User: What is the target, and what are the starting sequences?

Expert: The target is bacterial NADH-quinone oxidoreductase subunit NuoE, possibly just one domain, and the binder is a 63-residue minibinder.

Target: MNLTEEEKRVAIEETGDILKRYPGHRGNLIPILQQVQERLGYVPLEAMGEVARHLGIPPMDVYSVVTFYNQFRLIPPGKHQVKVCMGTACHMKGGQIILDCWKRRLRIDVGGVTEDREFSLERVACVGCCTMAPVTVLDEEVYGRMTPTRVDGLLFSHGVKIQKGREQGKEGEIK

Starting binder: GKSIEIIVRDESDEAHEMKIKAERFKQFLEIFTDLSIEERLRMLEEFLRKRAPDYNIEVRIVQ

This is the structural model for those sequences.
């Protein structure tokens, strides 16, 4: 995923503002990264560079922390975040078919975001619910027993919500 | 000019996902203009050895 020059500039500026509040000690690494993600929605590569410079630590140390902890995202979040469970149980019950369906419908690979930034696609470790496999999480909502037809349905309903507006509450959804 | 090529010889989705992660790490290393291409290659090789020892993924400098 390539950021625009404006996105890069914003990442550097917003990170700089956050860094002003923290002394340049390695012990501030995780708090700083949490603030970056809270402010920007993810941890851009440009932000990681600024953090490494501020703390005086190797860039690879920052990268390792961001990629080690599940809470940090390296890609800009889509407006709607699709997370496909690919744990062992979900994989054995057809999770790959569901992941392939999401890739085809969104026209992105895992770790990507659509050109219009409406959807992002991630794979996640097993959520511990074998009887619901295969599982997709969309915007923190868990959808079990996924099929390609249900992928299409979720995309259609979110396309309808986008056309009609932004507010509609969700009611009686099955997870 | 010289560049680094990441080659995946395994057709699994996991290997291709690891290629995407390696391409992102390569892009991260390019932010640091004082790193030579040889240094970036060594760091990328180490990244792959630690994260993807079971996959047939190769990195090399190409013209």
């Amino acid at each position: 995923m390539n950021l625009t020059e404006e996105e890069k500039r914003v990442a550097i500026e917003e990170t700089g503002d956050i860094l002003k509040r923290y002394p340049g000690h390695r012990g501030n690494l995780i708090p700083i990264l949490q603030q970056v993600q809270e402010r920007l929605g993810y941890v851009p590569l440009e932000a990681m560079g600024e953090v490494a410079r501020h703390l005086g630590i190797p860039p690879m140390d920052v990268y390792s922390v961001v990629t080690f902890y599940n809470q940090f995202r390296l890609i800009p979040p889509g407006k709607h975040q699709v997370k496909v469970c690919m744990g062992t149980a979900c994989h054995m019950k057809g999770g790959q078919i569901i992941l392939d369906c999401w890739k085809r419908r969104l026209r992105i690979d895992v770790g990507g975001v659509t050109e219009d930034r409406e959807f992002s696609l991630e794979r996640v470790a097993c959520v511990g619910c074998c009887t619901m496999a295969p599982v997709t999480v969309l915007d923190e909502e868990v959808y079990g027993r996924m099929t390609p037809t249900r992928v299409d349905g979720l995309l259609f309903s979110h396309g309808v919500k986008i056309q009609k507006g932004r507010e509609q509450g969700k009611e009686g959804e099955i997870k | 000019g010289k560049s680094i090529e990441i080659i995946v010889r395994d057709e699994s989705d996991e290997a291709h996902e690891m290629k995407i992660k390696a391409e992102r790490f390569k892009q991260f290393l390019e932010i640091f203009t004082d790193l030579s291409i040889e240094e970036r290659l060594r760091m990328l090789e180490e990244f792959l050895r630690k994260r993807a020892p079971d996959y047939n993924i190769e990195v090399r400098i190409v013209q």

All structures and effects of sequence changes are inferred from computer predictions, not measured.

User: What does the site look like?

Expert: The target's helices present a largely nonpolar surface of L45, M48, G49, P59, M60, Y63 and F68, along with polar E46, R53, S64 and T67. Loop residues L74 and V110 and strand residues G111 and R123 also belong to the site. The binder meets it mainly with its first helix, helped by the following loop and second helix. Each mutant alters the incumbent, the best binder so far, and is compared with it.

User: What happens with E17K in the first helix and F32Y in the loop?

Expert: Predicted binding is weaker. Binder E17 forms a salt bridge with target R123, where lysine would bring like charges together. Binder F32 rests on target G49 and P59, which offer little to a hydroxyl. The mutant has no reliable pose, so both explanations are inferences.

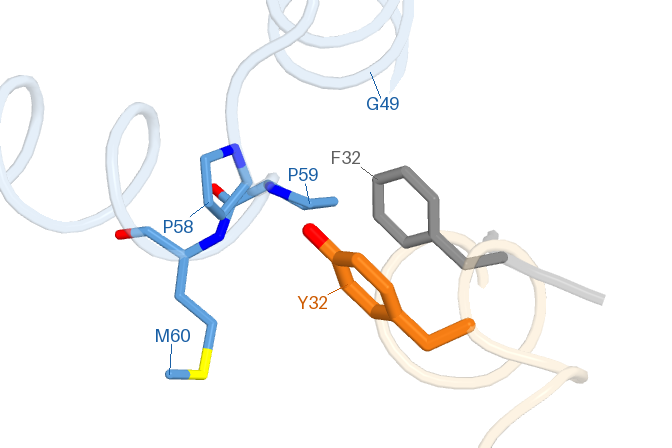
F32Y near target G49, P59 and M60, overlaid on the earlier pose, with the old side chain gray, the new orange and target residues blue. These views use one predicted model apiece and draw its polar contacts as dashes; the description keeps to bonds found in a majority of the models.

User: And E14W with F28M, both in the first helix?

Expert: The pair is predicted to weaken binding, and its placement is uncertain. Tryptophan cannot keep binder E14's salt bridge to target R123. Methionine replaces a ring lying against target L45, M48, P59 and Y63 with a flexible chain that may fit less well.

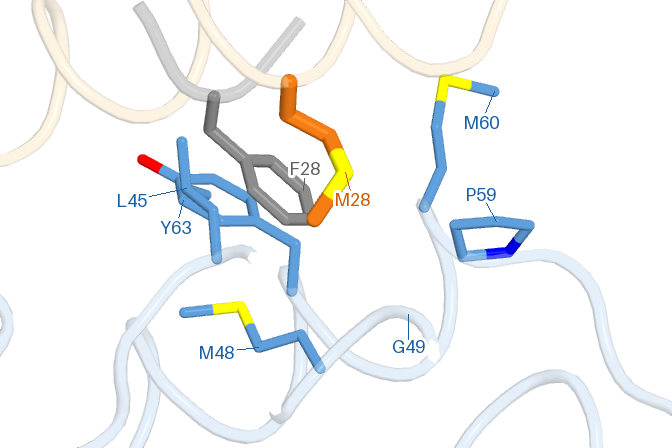
F28M among target L45, M48, P59 and Y63.

User: What about two alanines on that helix, F28A and I31A?

Expert: Predicted affinity falls, with no dependable pose. Both original side chains touch target L45, and binder F28 also reaches target M48, P59 and Y63. Methyl groups probably leave much of this nonpolar patch uncovered.

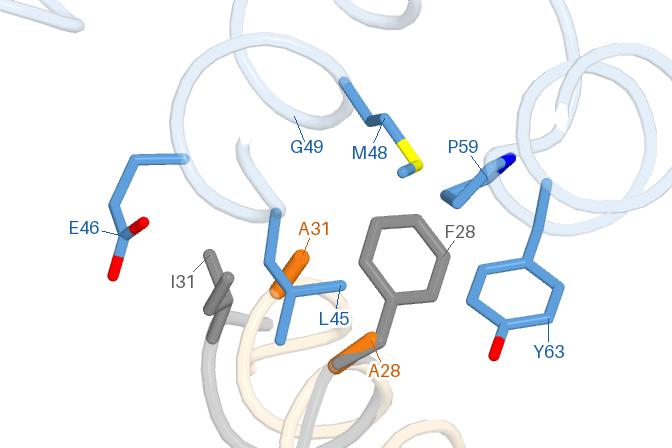
F28A and I31A near target L45, M48, P59 and Y63, overlaid on the earlier pose.

User: How do K21D and R24E, also in the first helix, fare?

Expert: The modelled interaction gets weaker. Binder K21 grazes target Y63, while binder R24 lies along target L45 and L74. Shorter, negative side chains may suit these hydrophobic neighbours poorly, though no clear pose emerges to check that.

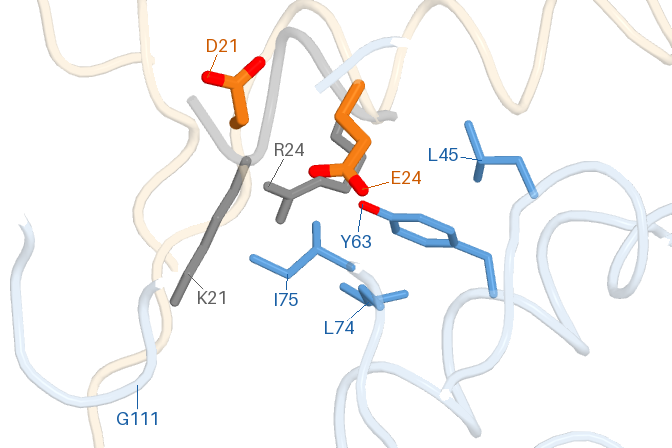
R24E and K21D with target L45, Y63 and L74.

User: What does F28L do alongside D34E in the loop?

Expert: Predicted binding is much stronger, and this mutant becomes the incumbent. Binder L28 keeps the ring's partners, target L45, M48, P59 and Y63. Binder D34 has no stable contact, but the longer glutamate forms a salt bridge with target R53.

Elsewhere, binder K21 gains a backbone hydrogen bond to target Y63, binder R24 meets that same tyrosine, and binder L29 reaches target P59. The smaller leucine may let the helix settle better, but its share cannot be separated from the salt bridge's.

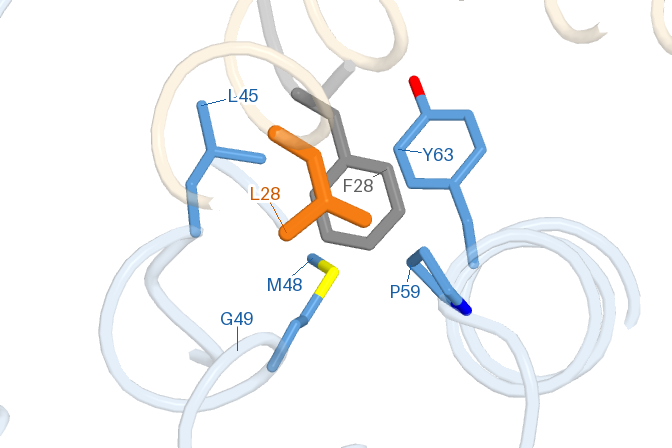
F28L among target L45, M48, P59 and Y63.

User: What follows from the neighbouring mutations Q27V and L28M?

Expert: They are predicted to diminish binding sharply, leaving the pose unresolved. Binder Q27 lies against target L45, and valine is shorter and less comfortable in a helix. Methionine at 28 appears in a second losing pair, hinting that nonpolar character alone is not enough there.

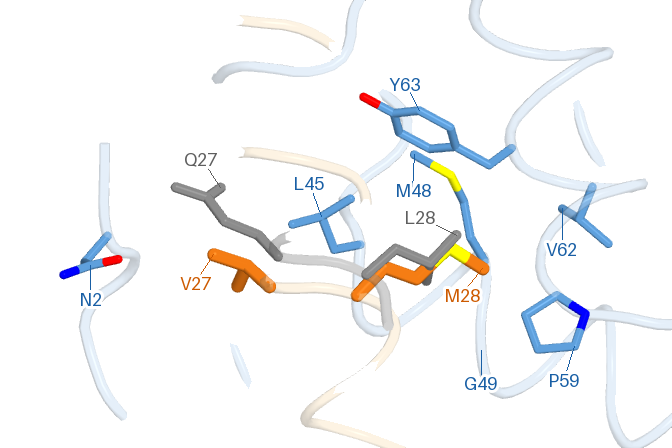
L28M and Q27V near target L45, M48, P59 and Y63.

User: And F25Q in the first helix with K50W in the second?

Expert: Predicted affinity falls steeply. Binder F25 covers target M60 and Y63, and binder K50 also touches target M60. Glutamine puts a polar amide on a hydrophobic surface, while tryptophan may crowd it. Without a trustworthy pose, either could be responsible.

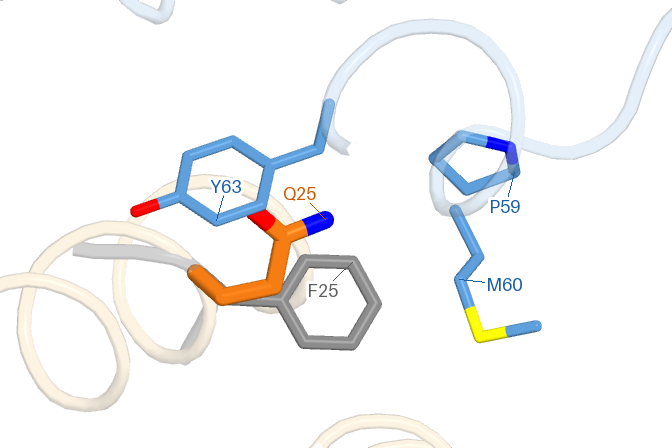
F25Q beside target P59, M60 and Y63, overlaid on the earlier pose.

User: How about E17Q and I31R in the first helix?

Expert: The modelled interaction gets much weaker, and the binder has no settled placement. Glutamine lacks the charge that pairs binder E17 with target R123. Binder I31 sits on target L45 and E46. Arginine might in principle pair with that glutamate, but it would also bring charge next to the leucine.

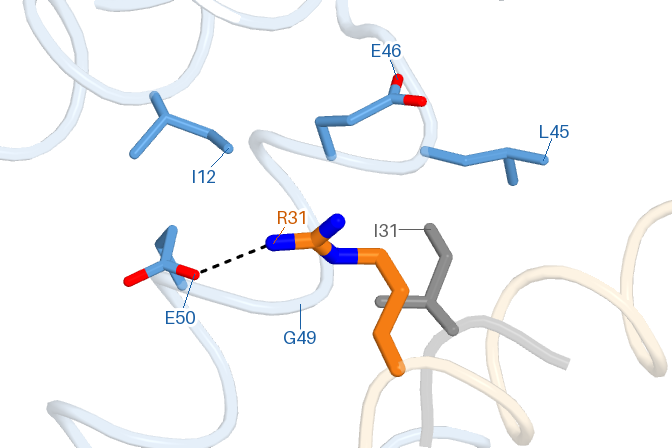
I31R near target L45, E46 and G49.

User: What about K21Q and I31L on the same helix?

Expert: These are predicted to strengthen binding, and both enter the incumbent. Binder Q21 retains the backbone hydrogen bond to target Y63. Binder L31 keeps its contacts with target L45 and E46 and adds a backbone hydrogen bond to target R53. Leucine's different branching may position the end of the helix better, although neither mutation is tested alone.

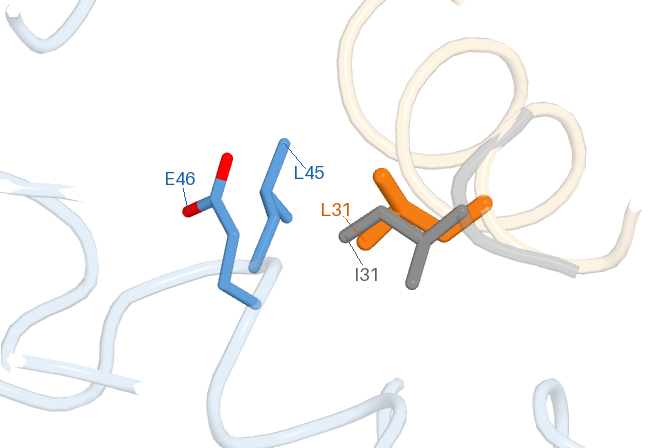
I31L against target L45 and E46.

User: What happens with Q21R, plus R51F in the second helix?

Expert: Predicted affinity rises, so this becomes the incumbent. Binder R21 keeps the backbone bond to target Y63, hydrogen-bonds to both the side chain and backbone of target T67, and lies against target F68. Binder position 51 trades its hydrogen bond with target T67 for packing against target M60, S64 and F68.

Binder M18 and F47 now touch target F68 too. The two mutations appear to cooperate, with arginine taking over the polar partner while phenylalanine helps enclose the exposed ring.

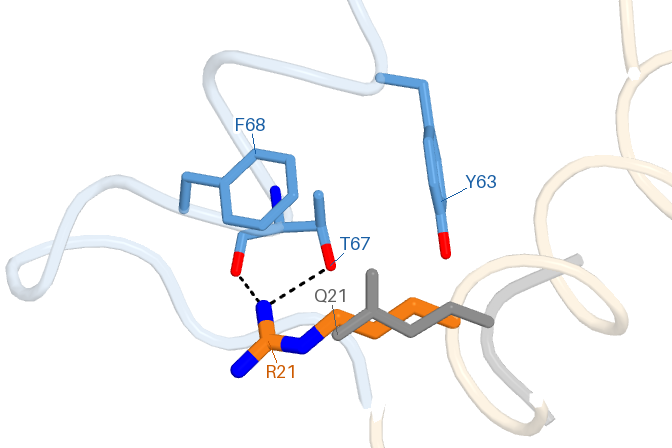
Q21R beside target Y63, T67 and F68.

User: And I20L with R24S in the first helix?

Expert: Predicted binding is far weaker. Binder position 20 only brushes target V110, before and after. Serine at 24 still touches target Y63 but loses arginine's hydrogen bond to the backbone of target G111. That loss of reach is the likelier cause.

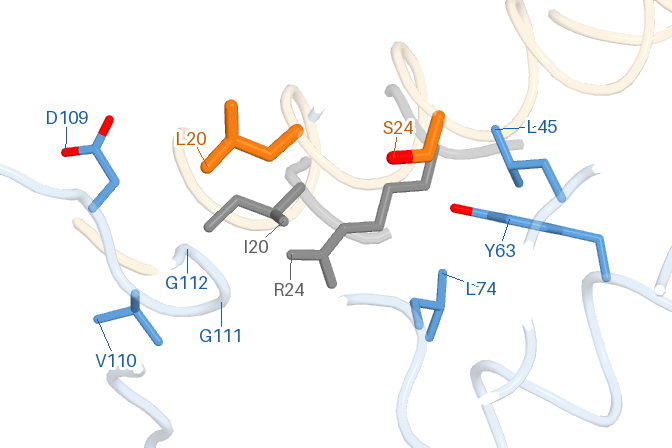
R24S and I20L near target Y63, V110 and G111.

User: How do E14R and L28A on that helix compare?

Expert: The modelled interaction gets considerably weaker, with no convincing pose. Binder E14 only skims target R123 in this incumbent, though arginine could introduce repulsion. Alanine at 28 probably leaves a gap among target L45, M48, P59 and Y63.

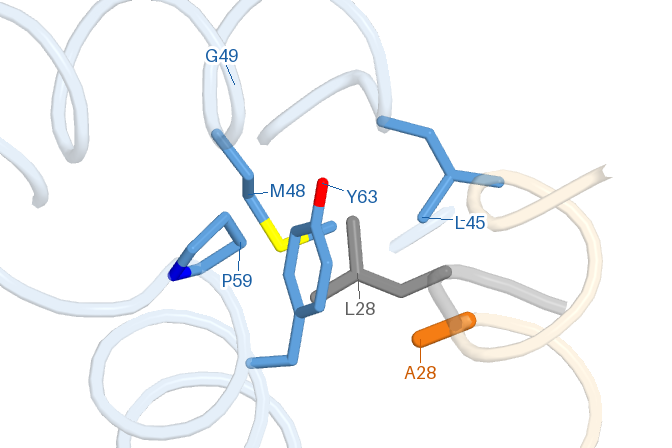
L28A among target L45, M48, P59 and Y63.

User: What about L28V with L31H?

Expert: This combination is predicted to weaken binding greatly, and its pose is uncertain. Valine has less reach into binder L28's hydrophobic patch and favors helices less. Histidine puts a polar ring where binder L31 meets target L45 and E46, possibly also disturbing the backbone bond to target R53.

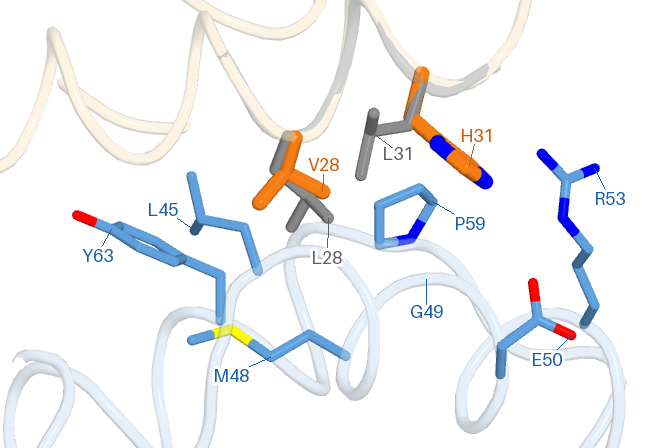
L28V and L31H near target L45, M48, R53 and Y63, overlaid on the earlier pose.

User: And R24I, with M43F in the second helix?

Expert: Predicted affinity falls. Binder I24 packs against target L45, Y63 and L74 but, like serine, loses the hydrogen bond to target G111. Binder M43 touches target P59, whereas phenylalanine finds no lasting partner. The added packing at 24 seems not to repay these losses.

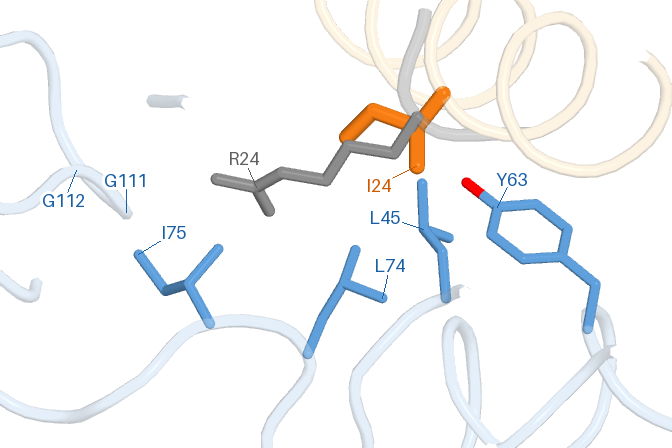
R24I among target L45, Y63, L74 and G111.

User: What do F25L and L31K do in the first helix?

Expert: They are predicted to diminish binding heavily, and the binder adopts a different pose. Binder position 25 keeps target M60 and Y63 but exchanges target P59 for T67. Binder K31 loses leucine's packing and the backbone bond to target R53, merely grazing target M1, L45, I75 and G111. The charge may be unwelcome in leucine's old seat.

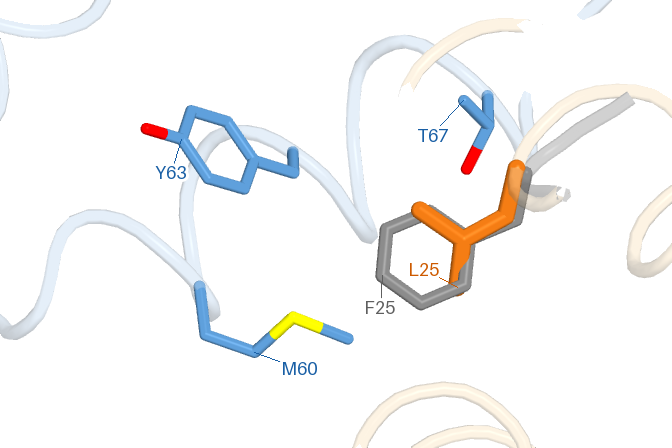
F25L near target M60, Y63 and T67, with the old binder overlaid on the new pose.

User: What if L31K comes with D13W, early in that helix?

Expert: Predicted binding is again much weaker, with an altered pose. Binder D13 has only glancing contact with target Q96 and R123, while tryptophan packs against target T88 and makes a backbone hydrogen bond to it. Binder K31 has no consistent contact, and the new interaction apparently cannot compensate.

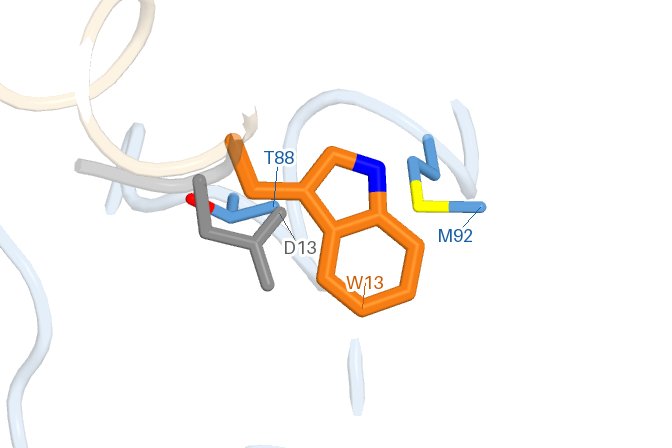
D13W near target T88 and M92, with the old binder overlaid on the new pose.

User: And L31K with L28V?

Expert: Predicted affinity falls a long way, and the binder shifts. Binder V28 touches target Y63 and T67, giving up L45, M48 and P59, while binder K31 retains only target L45. Three different pairings with L31K all move the pose and lose heavily, which casts suspicion on the lysine without isolating it.

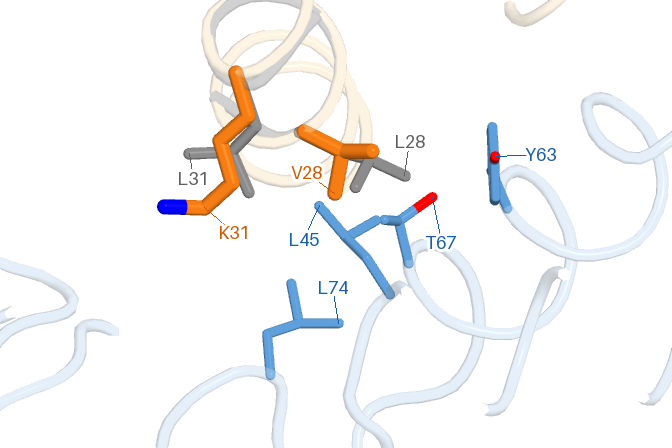
L28V and L31K near target L45, Y63 and T67, with the old binder overlaid on the new pose.

User: How do E46D and F51Y in the second helix fare?

Expert: Predicted binding is essentially unchanged, so the incumbent stays. Binder Y51 preserves the packing against target M60, S64 and F68 and adds a hydrogen bond to S64. The shorter binder D46 keeps only a faint contact with target M60. The effects may cancel, or both may be small.

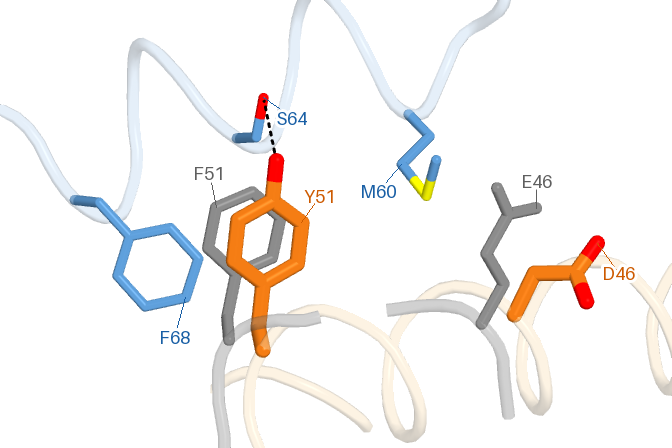
F51Y and E46D beside target M60, S64 and F68.

User: Which design is best overall?

Expert: It is the mutant that introduces Q21R and R51F. Relative to the start, it carries K21R, F28L, I31L, D34E and R51F. Its predicted binding is far stronger, and its interface is modelled with confidence.

Final binder: GKSIEIIVRDESDEAHEMKIRAERFKQLLELFTELSIEERLRMLEEFLRKFAPDYNIEVRIVQ

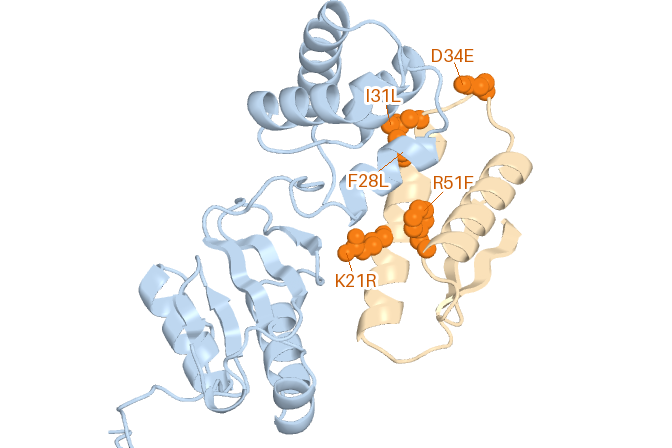
The final complex, with the target pale blue, the binder pale orange and side chains that differ from the start as orange spheres.

User: What does this target want from a binder?

Expert: The predictions favor a well-fitted hydrophobic core with polar anchors around it, bearing in mind that every mutation is judged in a pair. Leucines at binder positions 28 and 31 cover target L45, with L28 also reaching target M48, P59 and Y63. Phenylalanines at binder positions 25 and 32 extend that cover around target P59. An aromatic ring at binder position 51, phenylalanine or apparently tyrosine, joins binder F47 against target M60 and F68.

Around the core, they favor long side chains: binder R21 for target T67, binder R24 for the backbone of target G111, and binder glutamates 17 and 34 for target R123 and R53.

They disfavor alanine, valine or methionine at binder position 28, alanine, histidine or positive charge at 31, and replacing F25, R24 or E17. New contacts do not guarantee stronger predicted binding when established ones are lost.